The target is holo-[acyl-carrier-protein] synthase, the enzyme that attaches the phosphopantetheine arm to acyl carrier protein; the chain used here may be only one domain of it.

Target sequence: MKVIGIGIDVVEVDRIKSSVEEFSERFLNRVFTKSEQEYCHKQKMPELHLAARFAAKEAVAKAFGTGIGTELGWLDMEILRKESGEPEVQLRGDAKEYARQRRVKQIMVSLTHAKQYAAANAVILGT

Where does the binder sit? The site is mostly helical. Arg15, Ile16, Ser18, Ser19, Glu22, Phe23, Arg26, Phe27, Arg30 and Val31 line one stretch, Phe54, Trp74 and Leu75 lie on other helices, and Thr66, Gly67 and Ile68 form a loop at the edge. It is a greasy surface of aromatic rings, bordered by positive arginines and a negative Glu22.

What is the binder? It is a nanobody, a single antibody domain that binds mainly through three loops, CDR1, CDR2 and CDR3. Its residues are numbered sequentially along the chain.

Starting nanobody: QVQLQESGGGLVQAGGSLRLSCAASGNSFGLLLIGWYRQAPGKEREFVAAIFWDGDTYYADSVKGRFTISRDNAKNTVYLQMNSLKPEDTAVYYCASLLKRYWGQGTQVTVSS

Predicted structure:
């Protein structure tokens, strides 16, 4: 098992907040799954959690080396929580097949946020 | 990553038209939300128009009916067609990506009376 790629992303929380204010469901529904939106809106400061998931999707895409695009769309990635509270990435549709073709075995992510910023990194392991 | 480059600005008489282009380099254009913003001297930068990757559009009230935003994914380019230009439209026009993370360098539009 070896590292195929690593990615990191940092995003300003206020830019996520302003996008939600400007575009509302148009933005949310194109970037986040319904489950992600539901989880984030249960939190005290939803924009922090949305920003962290945005950064996580960017980090995963950077780790693949493709960026967000036809192989890895925004809704092809879902950032979930395990019972332990640990973040988990599930791939869907074309992204799941793309990862299989790249011989990906595991995608590891870590998310954090402060008042002004959210950050995530991703490590992709495979054969 | 993404780099954005604006073009198409210039001097035009009131009532005239210009078409601005925003060319994106990089491999993620098809899922970019692109917006146009403008800044007149001494004023805050303001939103003009945006287009989502699926073609849905959104306009500031001040430009509705006069400006049309469009995209050509084959050319990785977003366009702003500006018709019925007014002196009040004089500004530096910037294109920006989703969340205003990437900005172009701007293109000057000057509308003379």
């Amino acid at each position: 098992m070896k590292v195929i790629g690593i990615g990191i992303d940092v995003v300003e929380v206020d830019r996520i907040k302003s996008s939600v204010e400007e575009f509302s469901e148009r933005f949310l529904n194109r970037v986040f799954t319904k489950s992600e939106q539901e989880y984030c809106h249960k939190q005290k400061m939803p924009e922090l959690h949305l920003a962290a998931r945005f950064a996580a999707k960017e980090a995963v895409a950077k780790a693949f080396g493709t960026g967000i695009g036809t192989e890895l769309g925004w809704l092809d990635m879902e950032i979930l929580r395990k019972e332990s509270g640990e973040p988990e990435v599930q791939l869907r549709g074309d992204a799941k097949e793309y990862a299989r073709q790249r011989r990906v075995k595991q995608i590891m992510v870590s998310l954090t946020h402060a008042k002004q910023y959210a950050a995530a990194n991703a490590v992709i392991l495979g054969t | 990553q993404v780099q954005l480059q604006e073009s198409g600005g210039g001097l035009v008489q009131a009532g005239g038209s210009l078409r601005l282009s925003c060319a994106a380099s990089g491999n993620s254009f098809g899922l970019l939300l692109i917006g146009w913003y403008r800044q007149a001297p001494g004023k805050e930068r303001e939103f003009v128009a945006a287009i989502f990757w699926d073609g849905d559009t959104y306009y500031a009230d001040s430009v509705k009916g006069r400006f049309t935003i469009s995209r050509d994914n084959a050319k990785n380019t977003v366009y702003l067609q500006m018709n019925s230009l007014k002196p009040e439209d004089t500004a530096v026009y910037y294109c920006a990506s989703l969340l205003k993370r990437y900005w172009g360098q701007g293109t000057q539009v000057t509308v003379s009376s």

How does it hold on at the start? In CDR1, Leu31 packs on the target's Ile68 loop and Leu33 on Phe23. In CDR2, Phe52 lies against Phe23, Arg26 and Arg30, while Asp54 and Asp56 form salt bridges with the arginines. In CDR3, Leu98 and Leu99 cover greasy residues, Lys100 pairs with Glu22, and Arg101 pairs with Asp9 and Glu58.

How are better and worse decided? Every structure here is a computed model, and every verdict on binding comes from a predicted interface score, not from an experiment.

### Mutant 1: L31S + L33Y + R101L

What happens when two CDR1 leucines become polar or aromatic and a CDR3 arginine becomes greasy? The mutant comes out far ahead of the starting design in the prediction and becomes the current lead. Leu31 gives up its packing on the Ile68 loop, but the backbone of Ser31 now hydrogen-bonds to the target's Trp74. Tyr33 keeps Phe23, adds Phe27 and hydrogen-bonds to Ser19. Leu101 loses Arg101's salt bridges with Asp9 and Glu58 and packs on Arg15 instead. Tyrosine offers both a ring and a hydroxyl, which probably suits this mixed patch, though the three mutations are not separated here.

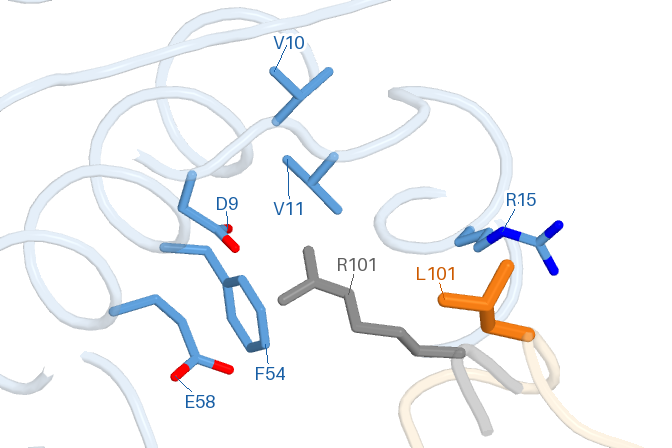
R101L in close-up, old side chain gray, new one orange and target residues blue, including Asp9, Arg15 and Glu58. Throughout, dashed lines are the polar contacts of just the one model drawn; the description keeps to bonds found in a majority of the models.

### Mutant 2: F52W + L99V

Can CDR2 take a larger ring while CDR3 takes a smaller greasy residue? Computed binding goes down sharply, and the current lead stays. Trp52 keeps Phe52's contacts with Phe23, Arg26 and Arg30 and adds Phe27. Val99 keeps only Phe54, losing Arg15, Ile16 and Phe27, and the hydrogen bonds that Tyr37 and Lys100 make to Glu22 disappear too. Valine's shorter side chain may leave part of the surface uncovered, but the pair cannot be untangled.

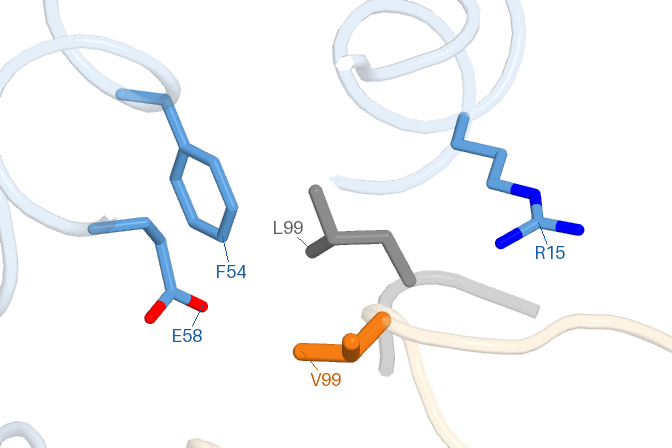
L99V in close-up, with the old binder laid onto the new pose and the target's Arg15, Phe54 and Glu58 drawn.

### Mutant 3: F52L + D56W

What if CDR2 trades its ring at position 52 for leucine and its acid at position 56 for tryptophan? This mutant is predicted to be strongly deleterious, so the lead is unchanged. In the lead, Phe52 packs on Phe23, Arg26 and Arg30, and Asp56 forms salt bridges with both arginines. The model of the mutant is too uncertain for new contacts to be read. Losing a negative charge beside two positive ones is a likely cost, but which mutation does more harm is unclear.

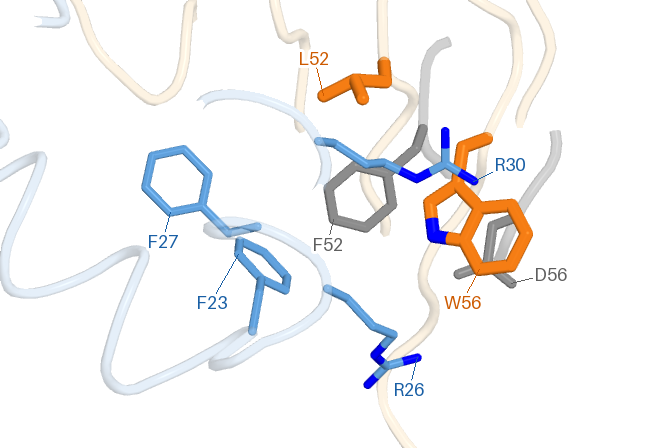
F52L and D56W in close-up, near the target's Phe23, Arg26, Phe27 and Arg30.

### Mutant 4: D56N

Does position 56 need its charge, or only a polar side chain of that size? D56N alone falls far behind the current lead in the prediction, and the lead stands. Asp56 pairs with the target's Arg26 and Arg30; asparagine is nearly the same size but neutral, and the model no longer settles on a reliable pose. With so little else altered, the missing charge is the natural suspect.

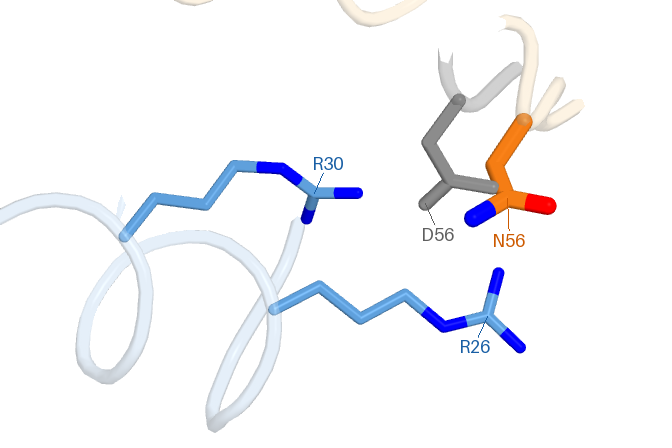
D56N in close-up, with the target's Arg26 and Arg30.

### Mutant 5: L32I + Y33L + L99D

How does the interface respond to two reshaped CDR1 residues and an acid in CDR3? The mutant heavily underperforms in silico and is not carried forward. Ile32 has no steady contact where Leu32 touched Phe27 and Phe54. Leu33 keeps Phe23 but loses Ser19 and Phe27. Asp99 replaces a leucine that packed on Arg15, Ile16, Phe27 and Phe54, and now lies near the target's Glu58, a like charge. The whole pose shifts, and Lys100 loses Glu22. An acid among greasy residues and near another acid is plausibly unwelcome, but three mutations share the result.

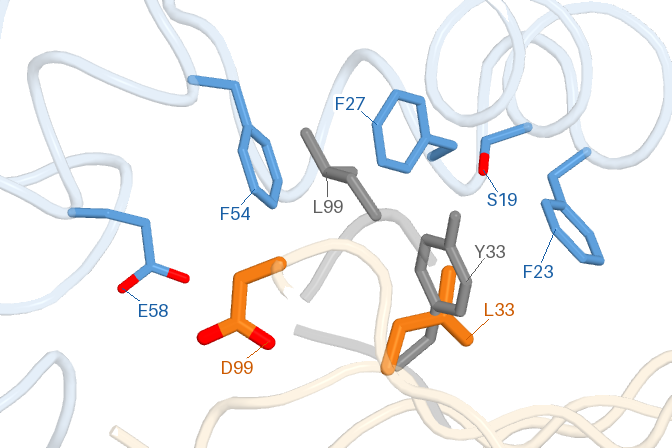
Y33L and L99D in close-up, with the old binder laid onto the new pose and target residues including Ser19, Phe23, Phe54 and Glu58.

### Mutant 6: Y58W + K100N

Could a bigger ring in CDR2 go with a neutral residue at position 100? Computed binding goes down, plainly though not drastically, so the lead holds. Trp58 keeps Phe23 and Arg26, and its side chain adds a hydrogen bond to the backbone of Glu22. Asn100 keeps its own backbone hydrogen bond to Arg15 but not Lys100's salt bridge with Glu22, since asparagine carries no charge. Leu99 also loses its contacts with Arg15. The lost charge pair may outweigh what tryptophan gains, though the two are not tested apart.

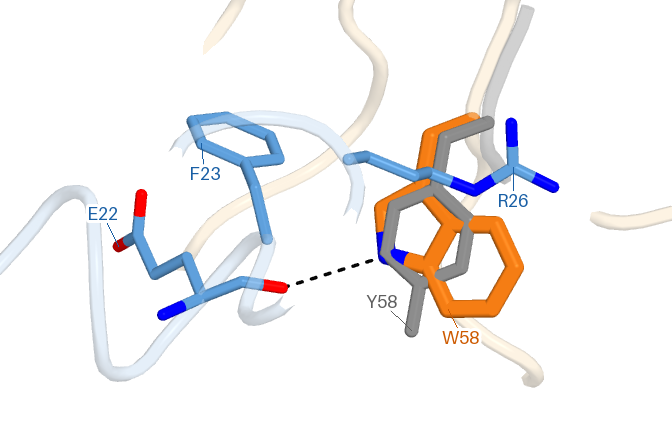
Y58W in close-up, with the target's Glu22, Phe23 and Arg26.

### Mutant 7: D56E + K100L

If position 56 keeps its charge on a longer side chain, and Lys100 becomes leucine, what follows? The mutant lands far behind in the prediction, leaving the lead in place. Glu56 still pairs with Arg30 but no longer with Arg26. Leu100 retains the backbone hydrogen bond to Arg15 and loses the salt bridge with Glu22, and Tyr37 and Leu99 each lose a hydrogen bond. Leucine cannot answer Glu22's charge, which may matter, but the glutamate could be at fault as well.

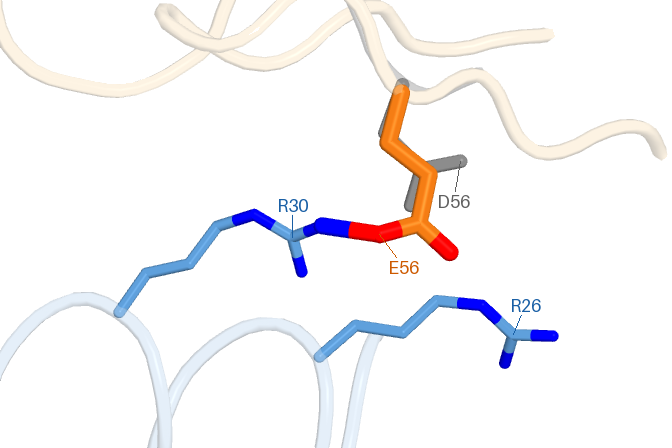
D56E in close-up, with the target's Arg26 and Arg30.

### Mutant 8: F52E

With arginines close by, could an acid replace the ring at position 52? F52E is predicted to be highly deleterious, and the lead remains. Phe52 packs on Phe23 as well as on Arg26 and Arg30, and no dependable pose is found once glutamate takes its place. Glutamate might pair with an arginine, but it brings no ring to set against Phe23, which is a reasonable guess at the cause.

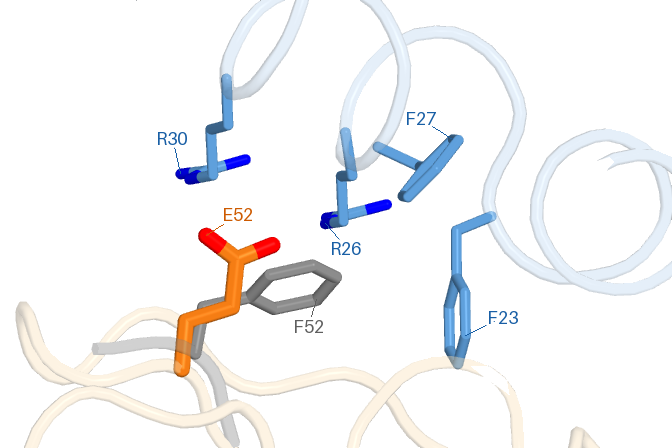
F52E in close-up, laid onto the earlier design's pose, with the target's Phe23, Arg26, Phe27 and Arg30.

### Mutant 9: F52I

Is it enough for position 52 to be greasy? F52I trails the current lead by a wide margin in the prediction and is dropped. Isoleucine is hydrophobic like phenylalanine, but it is smaller and has no ring, and again the model gives no pose firm enough to read. Together with F52E, this suggests that the aromatic bulk facing Phe23, Arg26 and Arg30 matters, not greasiness alone.

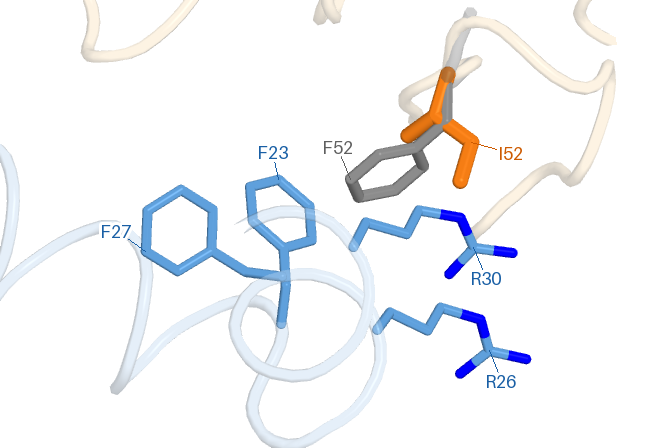
F52I in close-up, laid onto the earlier design's pose, with the target's Phe23, Arg26, Phe27 and Arg30.

### Mutant 10: L101W

Does a large ring at position 101 make more of Arg15 than leucine does? L101W strongly underperforms in silico, and the lead is kept. Trp101 still packs on Arg15, so the local contact survives. The changes appear in CDR1: Ser31 swaps its backbone hydrogen bond to Trp74 for contacts with Ile68, and Leu32 leaves Phe27 and Phe54. Tryptophan's bulk may disturb how the neighboring loop settles.

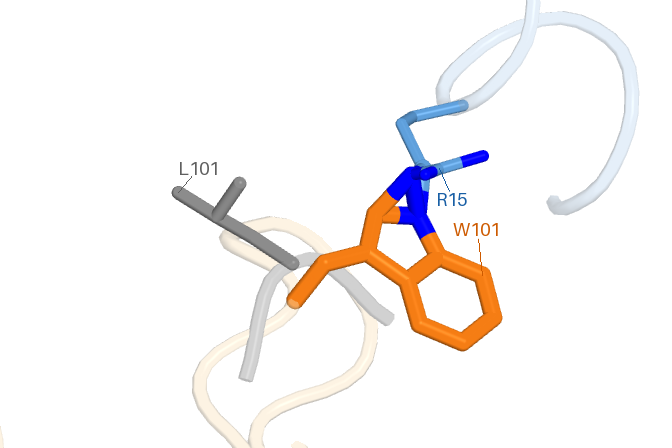
L101W in close-up, with the target's Arg15.

### Mutant 11: Y58D + K100E

What if acids replace both Tyr58 and Lys100? Computed binding drops steeply, and the lead is untouched. Tyr58 packs on Phe23 and Arg26, while Lys100 pairs with Glu22. No trustworthy pose emerges for the mutant. Glutamate at position 100 would bring a negative charge toward negative Glu22, a likely source of repulsion, although the loss of the tyrosine ring could also contribute.

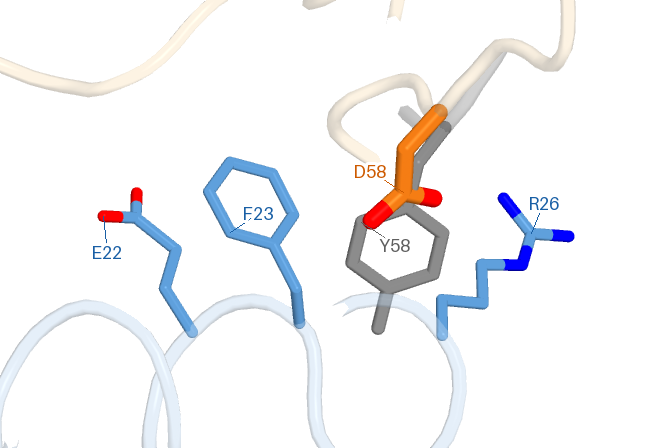
Y58D in close-up, with the target's Glu22, Phe23 and Arg26.

### Mutant 12: D54S + Y58V + L101Y

Can CDR2 give up an acid and a ring while CDR3 gains a ring? The mutant comes out far behind in the prediction and goes no further. Asp54 pairs with Arg30, Tyr58 covers Phe23 and Arg26, and Leu101 packs on Arg15; none of these contacts can be confirmed in the poorly resolved model of the mutant. Serine cannot replace aspartate's charge, which may be part of the loss, but no single mutation can be blamed.

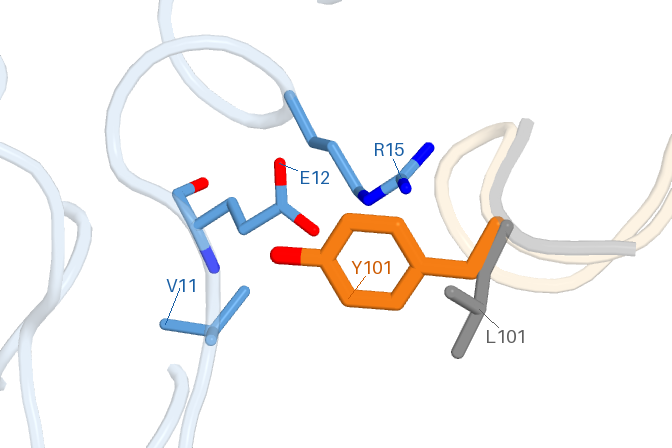
L101Y in close-up, laid onto the earlier design's pose, with the target's Val11, Glu12 and Arg15.

### Mutant 13: Y33L

What does Tyr33 contribute by itself? With only this residue returned to leucine, computed binding goes down by a clear but not extreme step, and the lead stays. Leu33 still packs on Phe23 but loses Phe27 and the hydrogen bond to Ser19. Around it, Phe52 reaches Phe27 and Trp53 reaches Val31, while Leu32 lets go of Phe27 and Phe54. Leucine has neither ring nor hydroxyl, so it probably cannot do both of tyrosine's jobs.

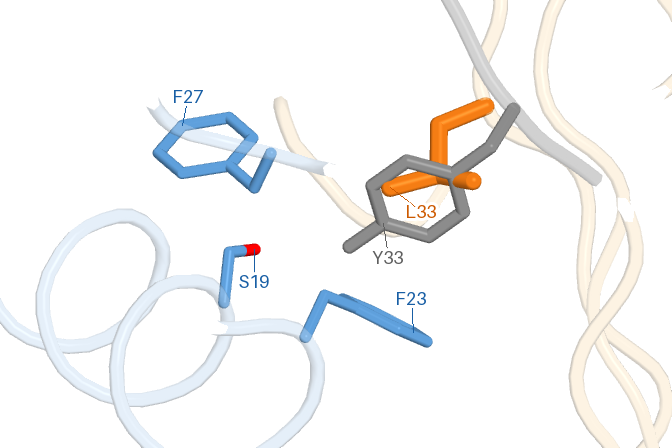
Y33L in close-up, with the target's Ser19, Phe23 and Phe27.

### Mutant 14: L98K

Is Leu98 better greasy or charged? L98K outperforms the current lead in silico and takes its place. In the previous lead, Leu98 has only a marginal contact with the target's Glu58. Lys98 ends up near Lys62, a like charge that should not help. The contacts therefore do not explain the gain; all they show is that little packing was at stake here.

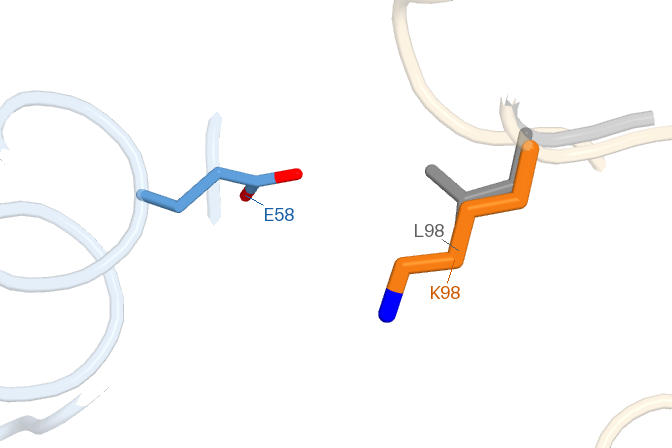
L98K in close-up, with the target's Glu58.

### Mutant 15: L32Q + L101F

Now with Lys98 in place, can position 32 turn polar and position 101 aromatic? The mutant is predicted to be deleterious, by a plain margin, and the L98K lead stands. Leu32 packs on Phe54 and Trp74, whereas Gln32 only grazes Glu58. Phe101 keeps leucine's contact with Arg15. A polar side chain is a poor match for two target rings, which may account for much of the loss, though L101F is not cleared.

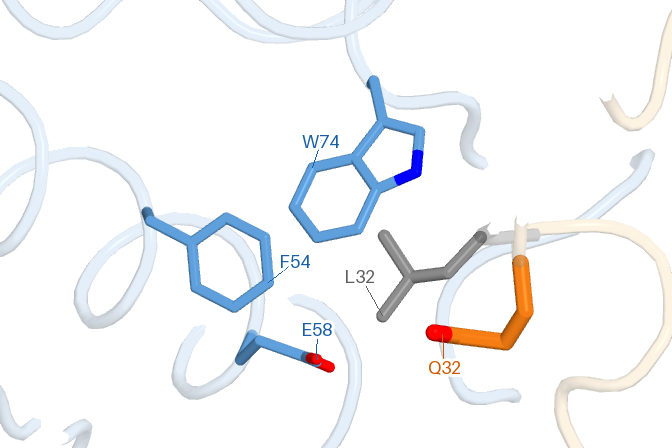
L32Q in close-up, with the target's Phe54, Glu58 and Trp74.

### Mutant 16: D56S + Y58R

How does the arginine-rich side of the site receive a serine and an arginine? Very poorly, by the prediction: computed binding falls far below the lead, which is retained. Asp56 pairs with Arg26 and Arg30, and Tyr58 packs on Phe23 and Arg26. The mutant removes a negative charge and adds a positive one near the target's own positive charges, so repulsion is a fair inference. No reliable pose is available to check it.

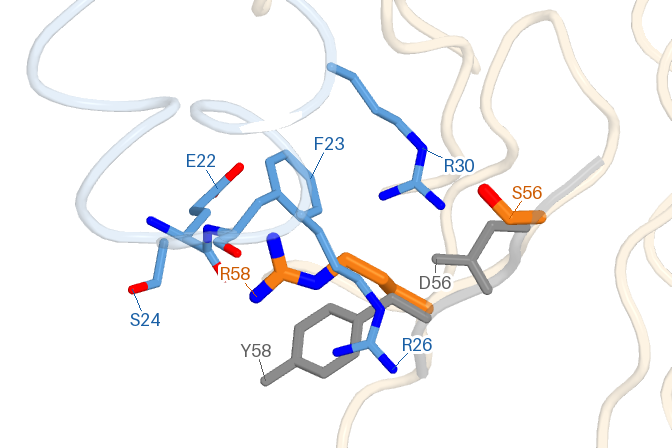
D56S and Y58R in close-up, laid onto the earlier design's pose, with target residues including Glu22, Phe23, Arg26 and Arg30.

### Mutant 17: L99I

Are leucine and isoleucine interchangeable at position 99? Not in the prediction, where L99I comes out behind and the lead is kept. Ile99 holds on to Phe27, Phe54 and its backbone hydrogen bond to Arg15, and even adds Ile16 and Ser19. Elsewhere, however, Lys100 loses Ser18 and Glu22, and Leu32 loses Phe54; Lys98 picks up a salt bridge with Glu22. The two residues are alike in size and greasiness, so their different branching may be what upsets the neighbors.

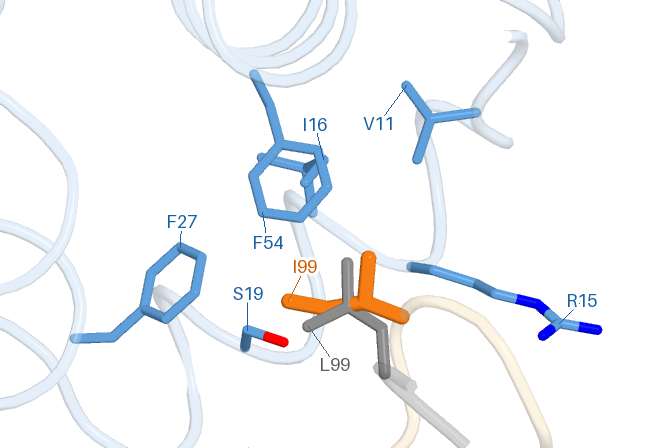
L99I in close-up, with target residues including Arg15, Ile16, Ser19, Phe27 and Phe54.

### Mutant 18: F29T + L32I

What if CDR1 loses an idle phenylalanine and reshapes its leucine? The mutant comes out ahead in the prediction and becomes the current lead. Phe29 had no steady contact with the target; Thr29 lies loosely by Thr66, Gly67 and Ile68. Ile32 packs on Phe27, Val31, Phe54 and Trp74, a wider reach than Leu32 had. The backbone of Gly30 now hydrogen-bonds to the backbone of Ile68 and to Trp74, and Trp53's side chain to the backbone of Arg30. The smaller, polar threonine may let CDR1 sit closer, but the credit belongs to the pair.

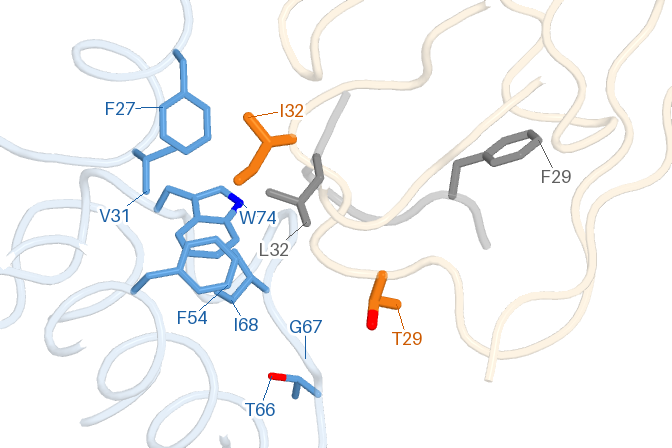
F29T and L32I in close-up, with target residues including Phe27, Phe54, Ile68 and Trp74.

### Mutant 19: I32L + K100R + L101D

Does the interface tolerate leucine back at position 32, a different positive residue at 100 and an acid at 101? Computed binding goes down, clearly but not severely, so the lead is unchanged. Leu32 loses Phe54. Arg100 leaves Arg15, Ser18 and Glu22 and pairs with Asp9 and Glu58 instead, while Asp101 still packs on Arg15. The new hydrogen bonds of Gly30 and Trp53 vanish. Arginine is longer than lysine, which may draw it to other acids, but the mutations are not separated.

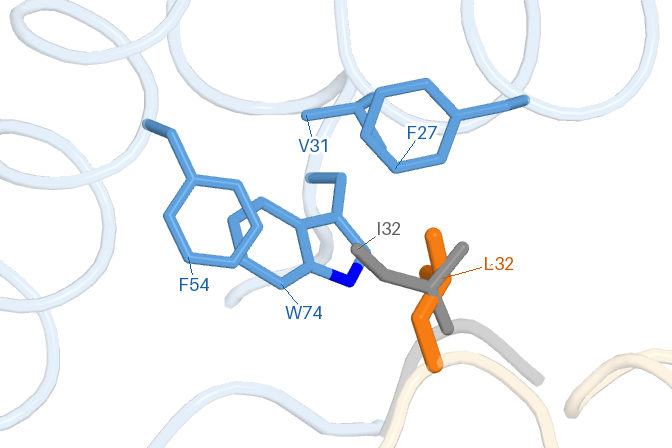
I32L in close-up, with the target's Phe27, Val31, Phe54 and Trp74.

### The best design

Which design is best overall? It is the lead from F29T + L32I, which also carries L31S, L33Y, R101L and L98K. It is predicted to bind far better than the starting design, and its modelled interface is confident.

Final nanobody: QVQLQESGGGLVQAGGSLRLSCAASGNSTGSIYIGWYRQAPGKEREFVAAIFWDGDTYYADSVKGRFTISRDNAKNTVYLQMNSLKPEDTAVYYCASKLKLYWGQGTQVTVSS

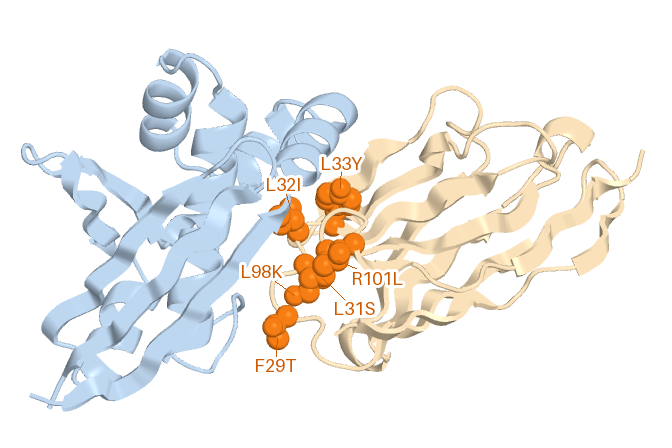
The whole final complex, target pale blue and binder pale orange, with the side chains that differ from the start as orange spheres.

### What this target wants from a binder

Which positions carry the interface, and what do they need? Beside the target's Arg26 and Arg30, the predictions favor acids. Asp56 is the clearest case, since even the neutral look-alike asparagine costs a great deal; Asp54 probably plays a similar part, though it is only tested in company. Against Phe23, they favor a ring at position 52, where isoleucine and glutamate each fail alone, and tyrosine at position 33, which also meets Ser19. Tyr58 looks worth keeping, but it is never changed alone.

What suits the greasy center and Glu22? Leucine at position 99 is favored over isoleucine, and a hydrophobic residue at 32, with isoleucine part of the best combination. Lysine at position 100 matches Glu22, and every mutant that replaces it falls behind, always with other changes present. Leucine at 101 does better than tryptophan, and lysine at 98 helps for reasons the contacts do not reveal.

What should be avoided? The predictions advise against removing negative charge near Arg26 and Arg30, and against shrinking the ring at position 52. More tentatively, they warn against adding positive charge beside those arginines, acids near Glu22 or Glu58, and polar side chains facing Phe54 and Trp74.